Editing a minibinder against bacterial pyruvate kinase

A tryptophan sat on a helix of the target, with a phenylalanine and several methionines close by and an asparagine-bearing turn off to one side. The target was a bacterial pyruvate kinase, possibly just one domain of it, and the binder was a two-helix miniprotein of 70 residues. Every structure and every effect on binding described here was computed, not measured.

Target sequence: MKEFDLDAALNGEPVKLRNGNKAFICYKLSDDYKYWDGSPINFNICGYILNFNGDIAILNTAWTTGGKWTIDEIKSDRDIIGMWEEPKISIEDLPKPFKPEENELYFYINNGCVCRNLFWNGFDENLAKNAQCFKTREDAQKWLDFMKSMME

Starting binder sequence: QSSFKSPEDKKEFSDFAEKKAKEFMKQEKEKAEESEEESSEEEEEEAKLQALDNFQLALLKAYNKLVDEQ

Co-folded model of the target and the binder:
């Protein structure tokens, strides 16, 4: 994955968010601007986020200069993680679901997003029965990328 | 190389995936044209995400049925 390049993004190149969504940066506020009380404007690169099918999901939003959605150290699903790459997933590359063991971390797809959980019972067993569990976030993301490629 | 039980099963999945993707896109276009409801944009967005989940689930179920258990 190509690293986040703010200059390229400001020239109209799309970026990739941690949740797999595509986003665009429209402008950057100069570091010279402050709030009326003198405090810095931390979220100074501004743009919008698309949903899975290409429609606007979030029309007006902002990140820190480094692409962080929040100012804390917690990773957000909407952090910019790199430049956008068109998904090129063939059916041969699709990862197989697996059956997690008790207390095993797994990933699944919900509402067009990759989610994580620990395998306990009930809800988790139903997901495994339907072959919806994956060992890594990347495996689940490959399925999302494949589906996106089928809709173009 | 391939996880599918046979080349015929691979083609069956590929054909199924294309059919479902076309059905999904057609249904979303028809909803956009027929449904001039005043429902909030948030409710429409959630319905679209739910339809995406159903599409994904259908493909996962078909894939699991057509590939080796390993």
């Amino acid at each position: 994955m190509k690293e986040f390049d703010l200059d390229a993004a400001l020239n109209g190149e799309p970026v990739k968010l941690r949740n797999g969504n595509k986003a665009f940066i429209c402008y950057k506020l100069s570091d010279d601007y402050k709030y009326w009380d003198g405090s810095p404007i931390n979220f100074n690169i501004c743009g919008y986020i698309l949903n899975f099918n290409g429609d606007i999901a979030i029309l007006n939003t902002a990140w820190t200069t480094g692409g962080k959605w929040t100012i804390d150290e917690i990773k957000s699903d909407r952090d910019i993680i790199g430049m956008w790459e068109e998904p090129k997933i063939s059916i041969e590359d699709l990862p197989k679901p697996f059956k997690p063991e008790e207390n095993e971390l797994y990933f699944y797809i919900n509402n067009g997003c990759v989610c994580r959980n620990l395998f306990w019972n009930g809800f988790d067993e139903n997901l495994a029965k339907n072959a919806q569990c994956f060992k890594t976030r990347e495996d689940a993301q490959k399925w999302l990328d494949f589906m996106k490629s089928m809709m173009e | 190389q391939s996880s599918f039980k046979s080349p015929e099963d691979k083609k069956e999945f590929s054909d199924f995936a294309e059919k479902k993707a076309k059905e999904f896109m057609k249904q979303e276009k028809e909803k956009a044209e027929e449904s001039e409801e005043e429902s909030s944009e948030e409710e429409e967005e959630e319905a679209k995400l739910q339809a995406l989940d159903n599409f994904q689930l259908a493909l996962l179920k078909a894939y699991n049925k057509l590939v080796d258990e390993q």

In the starting model, the binder's Phe13 and Tyr63 both rested against that tryptophan, the target's Trp143. The first helix ran past the target's Ile91, Phe146 and Met150, while the second reached from its Asn111 to its Lys96. Each trial edited the best design so far, which we call the incumbent.

In the first trial, Asp53Asn in the binder was predicted to strengthen binding to the target. The aspartate, on the second helix, had hydrogen-bonded to the backbone of the target's Asn111. Asparagine kept that bond and added bonds to the side chains of the target's Asn110 and Asn111. An amide can donate as well as accept, which probably suited these neighbors. A salt bridge from binder Lys48 to target Asp55 disappeared, but the edit was carried forward.

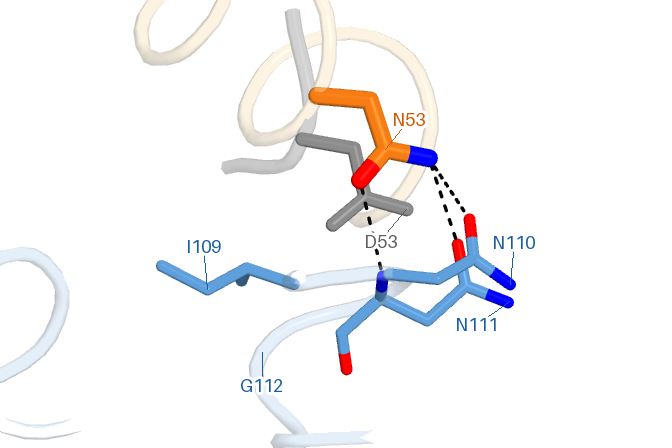
Asp53Asn beside the target's Asn110 and Asn111, with the old side chain gray, the new one orange and target residues blue. Here and below, any dashes link polar atoms that lie close in one sampled model; the text counts only contacts that most of the models share.

Leu49Ala/Val67Phe strongly disfavored complex formation in the prediction. On the second helix, Leu49 had leaned on the target's Asn111, while Val67 had no stable partner in the incumbent. The variant could not be placed reliably, so we could not tell whether the lost bulk or the added ring was responsible.

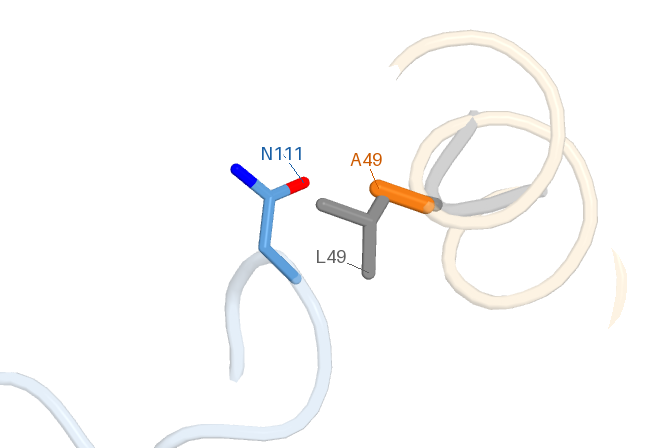
Leu49Ala near the target's Asn111, with the variant laid onto the earlier pose.

With Phe13Arg/Phe55Glu/Tyr63Phe in place, predicted binding fell sharply. Phe13 had nestled among the target's Ile91, Leu94, Trp143 and Phe146, Phe55 had covered its Met147 and Met151, and Tyr63 had hydrogen-bonded to its Leu94 backbone. No dependable complex emerged. Putting charges on greasy surfaces and removing a bonding hydroxyl could each have been costly.

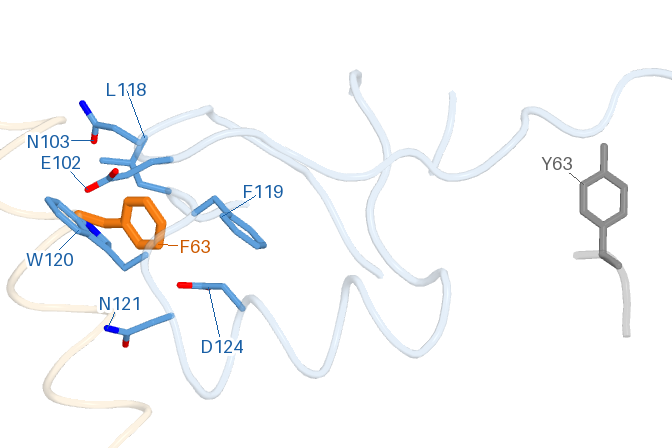
Tyr63Phe near the target's Phe119 and Trp120, with the variant laid onto the earlier pose.

Leu60Ile was predicted to weaken binding to the target. The leucine, on the second helix, had sat against the target's Gln132 and Trp143. Isoleucine reached its Ala131 and Phe134 as well, but binder Tyr63 lost touch with target Pro97. Branching nearer the backbone may have disturbed the fit despite the extra contacts, and leucine stayed.

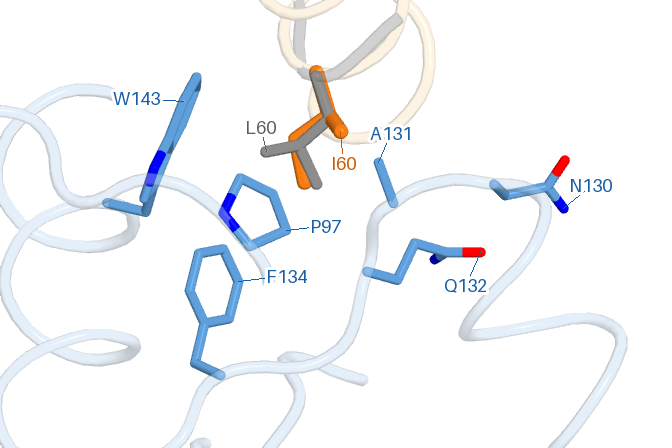
Leu60Ile among the target's Ala131, Gln132, Phe134 and Trp143.

Ser2Asp/Phe4Tyr, by the calculation, heavily disfavored complex formation. In the binder's opening loop, Ser2 had grazed the target's Glu92 and Phe4 had rested on its Ile91. The new binding mode was too uncertain to read. An acid beside a glutamate might have been repelled, or a hydroxyl poorly accommodated near isoleucine.

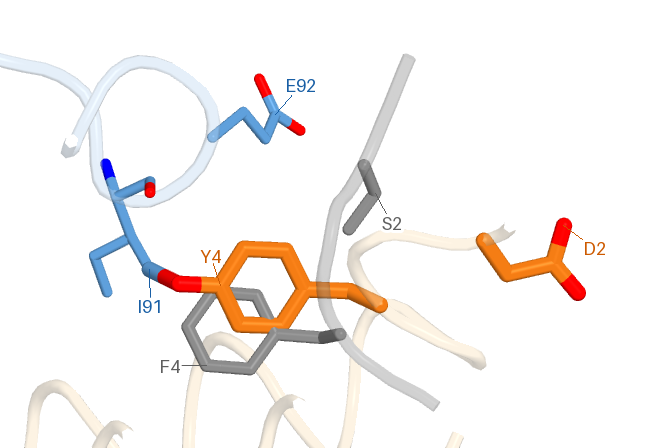
Ser2Asp/Phe4Tyr next to the target's Ile91 and Glu92.

With Leu59Ile in place, predicted binding stayed about level. Leu59, on the second helix, had only brushed the target's Trp143, Phe146 and Met147. Isoleucine settled onto Met147, while binder Phe55 lost that same methionine. This and other nearby gains and losses apparently balanced, and the incumbent stood.

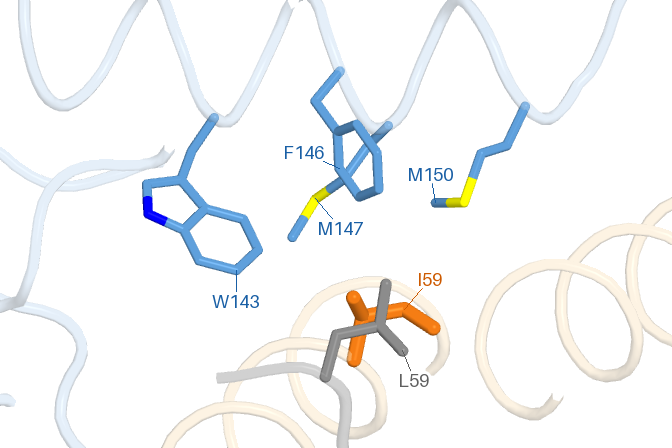
Leu59Ile facing the target's Trp143, Phe146 and Met147.

Lys10Met/Ser14Ala was predicted to strengthen binding to the target. On the first helix, Lys10 had formed a salt bridge with the target's Glu92, and methionine kept the packing without the charge. Position 14 skimmed the target's Ile91 both before and after, while binder Leu59 and Leu60 picked up target Met147. Exposed salt bridges are often worth little, and alanine favors helices, so either edit could have helped. Both were kept.

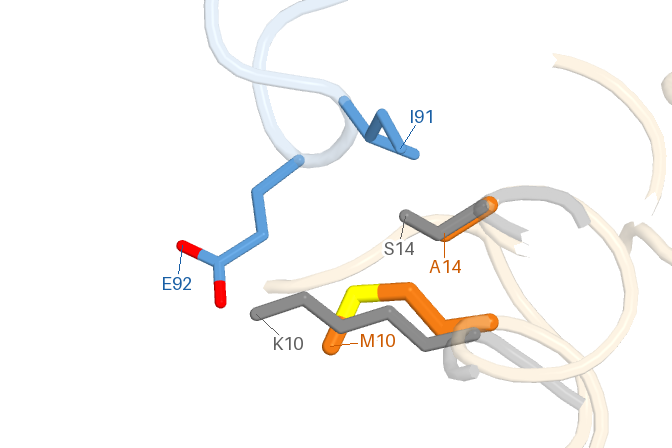
Lys10Met/Ser14Ala alongside the target's Ile91 and Glu92.

Ser3Asn/Glu18Lys/Gln70Asn likely favored complex formation, according to the model. In the opening loop, Ser3 had touched the target's Lys96, whereas asparagine hydrogen-bonded to its Leu94 backbone. On the first helix, Lys18 lay more fully against the target's Met150 than glutamate had. At the tail, Asn70 gave up a backbone hydrogen bond with the target's Lys96. Elsewhere, binder Gln56 gained a bond to the target's Ile109 backbone, and binder Asn53 lost its bond to Asn110. The credit could not be divided, and all three edits joined the incumbent.

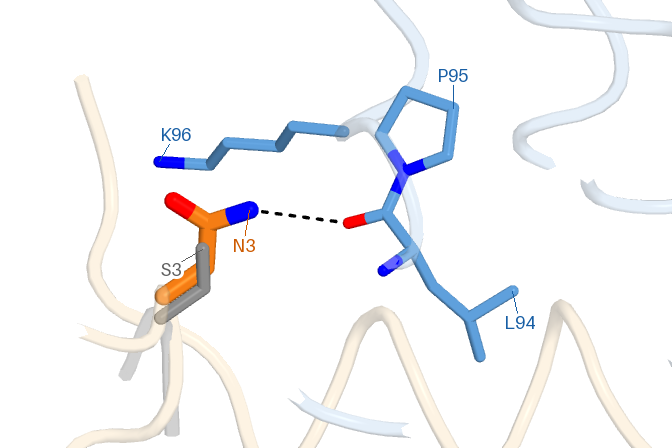
Ser3Asn near the target's Leu94, Pro95 and Lys96.

With Leu57Val/Asp68Val in place, predicted binding rose. On the second helix, Leu57 had pressed against the target's Asn130 and Gln132, and valine only grazed Gln132. Asp68 had made a backbone hydrogen bond to the target's Lys96, while Val68 found no lasting partner. These thinner contacts did not explain the gain, but the pair went forward.

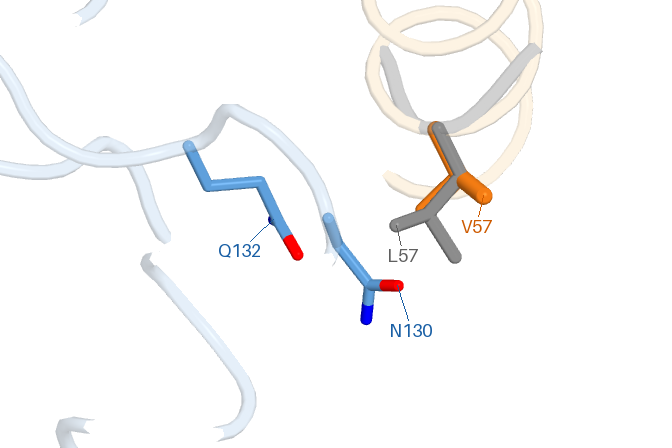
Leu57Val beside the target's Asn130 and Gln132.

Glu69Pro was predicted to leave binding to the target essentially as it was. The glutamate, at the end of the second helix, had made no regular contact. Proline brushed the target's Lys96, and binder Val68 gained a backbone hydrogen bond to it. Proline probably cost little so near the chain's end, but it was not adopted.

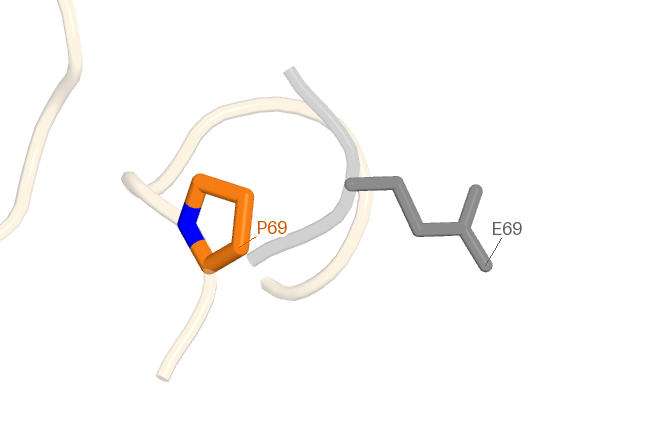
Glu69Pro, with the old binder laid onto the new pose and no target residue close enough to draw.

Met25Phe/Asn53Leu/Phe55Met markedly disfavored complex formation in the model. Met25 had rested on the target's Met151, Phe55 had spanned its Met147, Met150 and Met151, and Asn53 had hydrogen-bonded to its Asn111. No trustworthy arrangement was found. Leucine's side chain could not have made those bonds, though reshaping the cover over the methionines may have mattered as much.

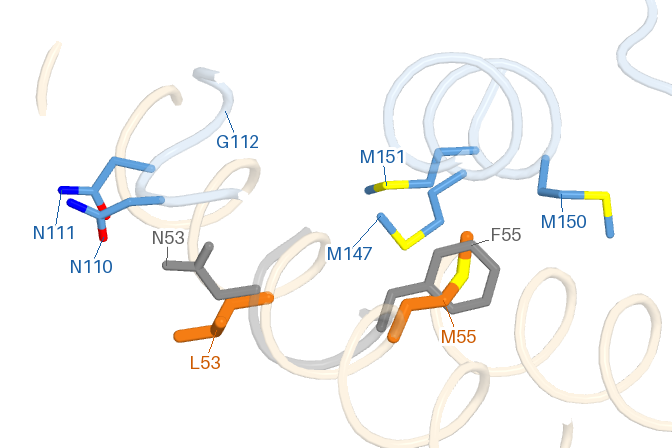
Asn53Leu and Phe55Met near the target's Asn111, Met147, Met150 and Met151.

With Asn3Ser/Leu60Met in place, predicted binding fell. Serine lost the asparagine's hydrogen bond to the target's Leu94 backbone. Methionine kept the target's Ala131, Gln132 and Trp143 but missed Phe134, which leucine reached in this incumbent. Binder Tyr63 also lost its bond to Leu94 and its packing on Lys96. As with isoleucine, replacing Leu60 coincided with a looser Tyr63, although here the serine could have been responsible.

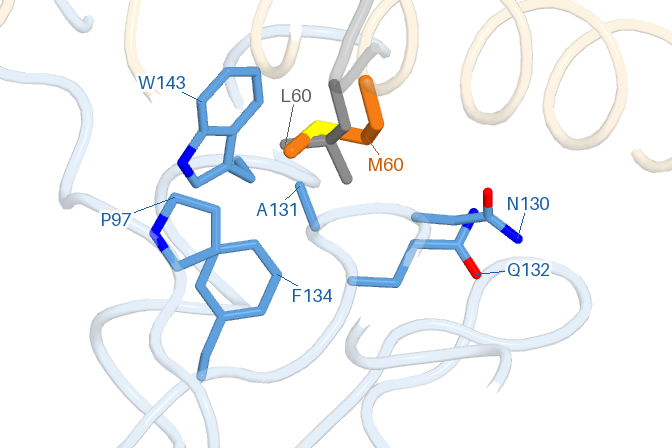
Leu60Met among the target's Ala131, Gln132, Phe134 and Trp143.

Leu49Asn was predicted to leave binding to the target about the same. Asparagine lay against the target's Asn111 just as leucine had, suggesting that this polar edge did not require a hydrophobic partner. The incumbent kept its leucine.

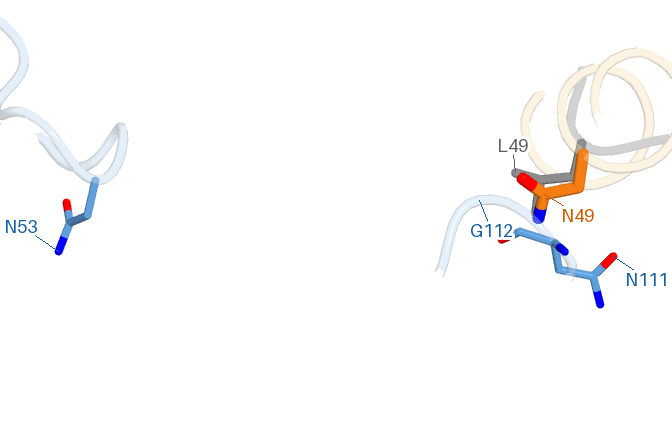
Leu49Asn near the target's Asn53, Asn111 and Gly112.

Phe13Gln/Met25Ile/Leu60Ile was computed to disfavor complex formation severely. The original residues had touched the hydrophobic patch around the target's Trp143, its Met151, and its surface from Ala131 to Phe134, respectively. The variant had no convincing placement. Leu60Ile alone had done less harm in an earlier incumbent, so losing the Phe13 ring or changing Met25 plausibly added to the damage.

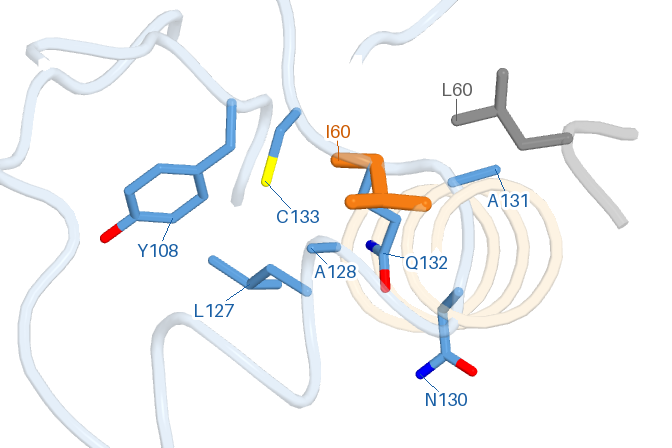
Leu60Ile near the target's Asn130, Ala131 and Gln132, with the variant laid onto the earlier pose.

With Ala32Ile/Leu49Asn in place, predicted binding held roughly steady. Position 32, on the first helix, made no consistent contact as either alanine or isoleucine, and Asn49 again took leucine's place against the target's Asn111. Neither edit was retained.

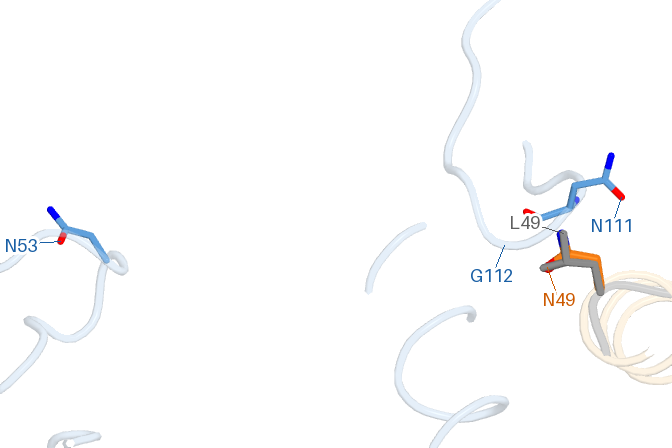
Leu49Asn by the target's Asn111 and Gly112.

Lys65Glu/Glu69Pro was predicted to make no real difference to binding. Position 65, on the second helix, did not engage the target with either charge, which probably made the reversal harmless. Pro69 again brushed the target's Lys96, and binder Val68 bonded to that lysine through the backbone. The incumbent remained.

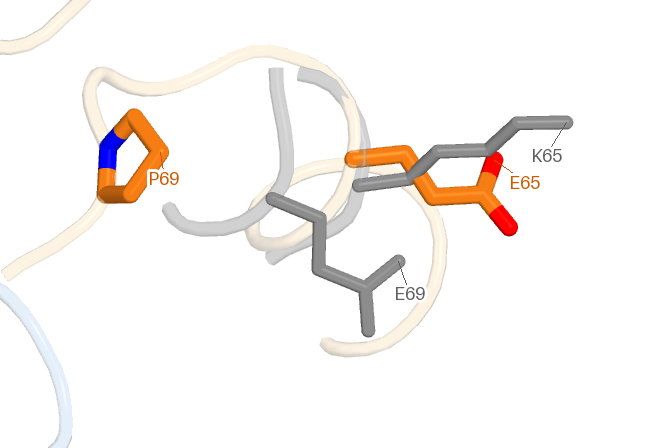
Lys65Glu/Glu69Pro, with the old binder laid onto the new pose and no target residue within drawing range.

Leu49Asn/Glu69Pro likely left complex formation unaffected in the prediction. Asn49 preserved the contact with the target's Asn111, while Pro69 brought the same light touch on its Lys96 and the same bond from binder Val68. Edits that had been neutral separately were neutral together, and the pair was set aside.

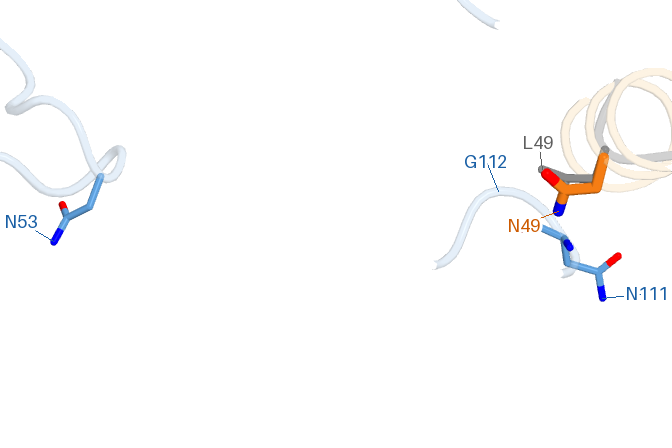
Leu49Asn opposite the target's Asn53, Asn111 and Gly112.

The best design overall therefore came from the ninth trial and carried Ser3Asn/Lys10Met/Ser14Ala/Glu18Lys/Asp53Asn/Leu57Val/Asp68Val/Gln70Asn. Its predicted binding was far better than the starting design's, and its interface was modelled with confidence.

Final binder sequence: QSNFKSPEDMKEFADFAKKKAKEFMKQEKEKAEESEEESSEEEEEEAKLQALNNFQVALLKAYNKLVVEN

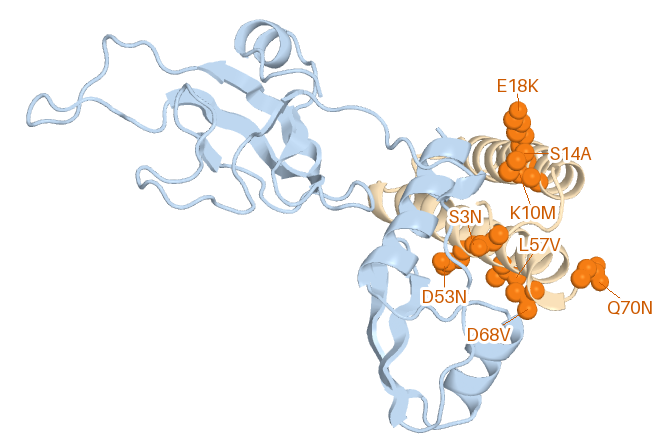
The whole final complex, with the target pale blue, the binder pale orange and side chains that differ from the start shown as orange spheres.

So what did this target want? The predictions favored a hydrophobic center, with binder Phe13, Leu60 and Tyr63 around the target's Trp143, Phe55 and Met25 over its methionines, and Phe4 on its Ile91. Leucine was preferred to isoleucine at position 60. The case for the others rested on their contacts and on trials with several edits at once.

Around that center, the predictions favored polar groups that could reach the target's backbone: binder Asn53 at Asn111, Gln56 at Ile109, and Asn3 and Tyr63 at Leu94. Of these, only Asn53 was tested alone. Methionine at position 10 and lysine at 18 belonged to favored combinations, and the salt bridge to the target's Glu92 appeared dispensable. Binder positions 32, 49, 59, 65 and 69 each tolerated a substitution.

The predictions argued against combinations that put charged or polar side chains in place of Phe13 or Phe55, removed the amide at 53, placed an acid near the target's Glu92 while altering Phe4, or shrank Leu49 while enlarging Val67. They favored keeping the hydrophobic center intact and bonding to the backbone at its rim.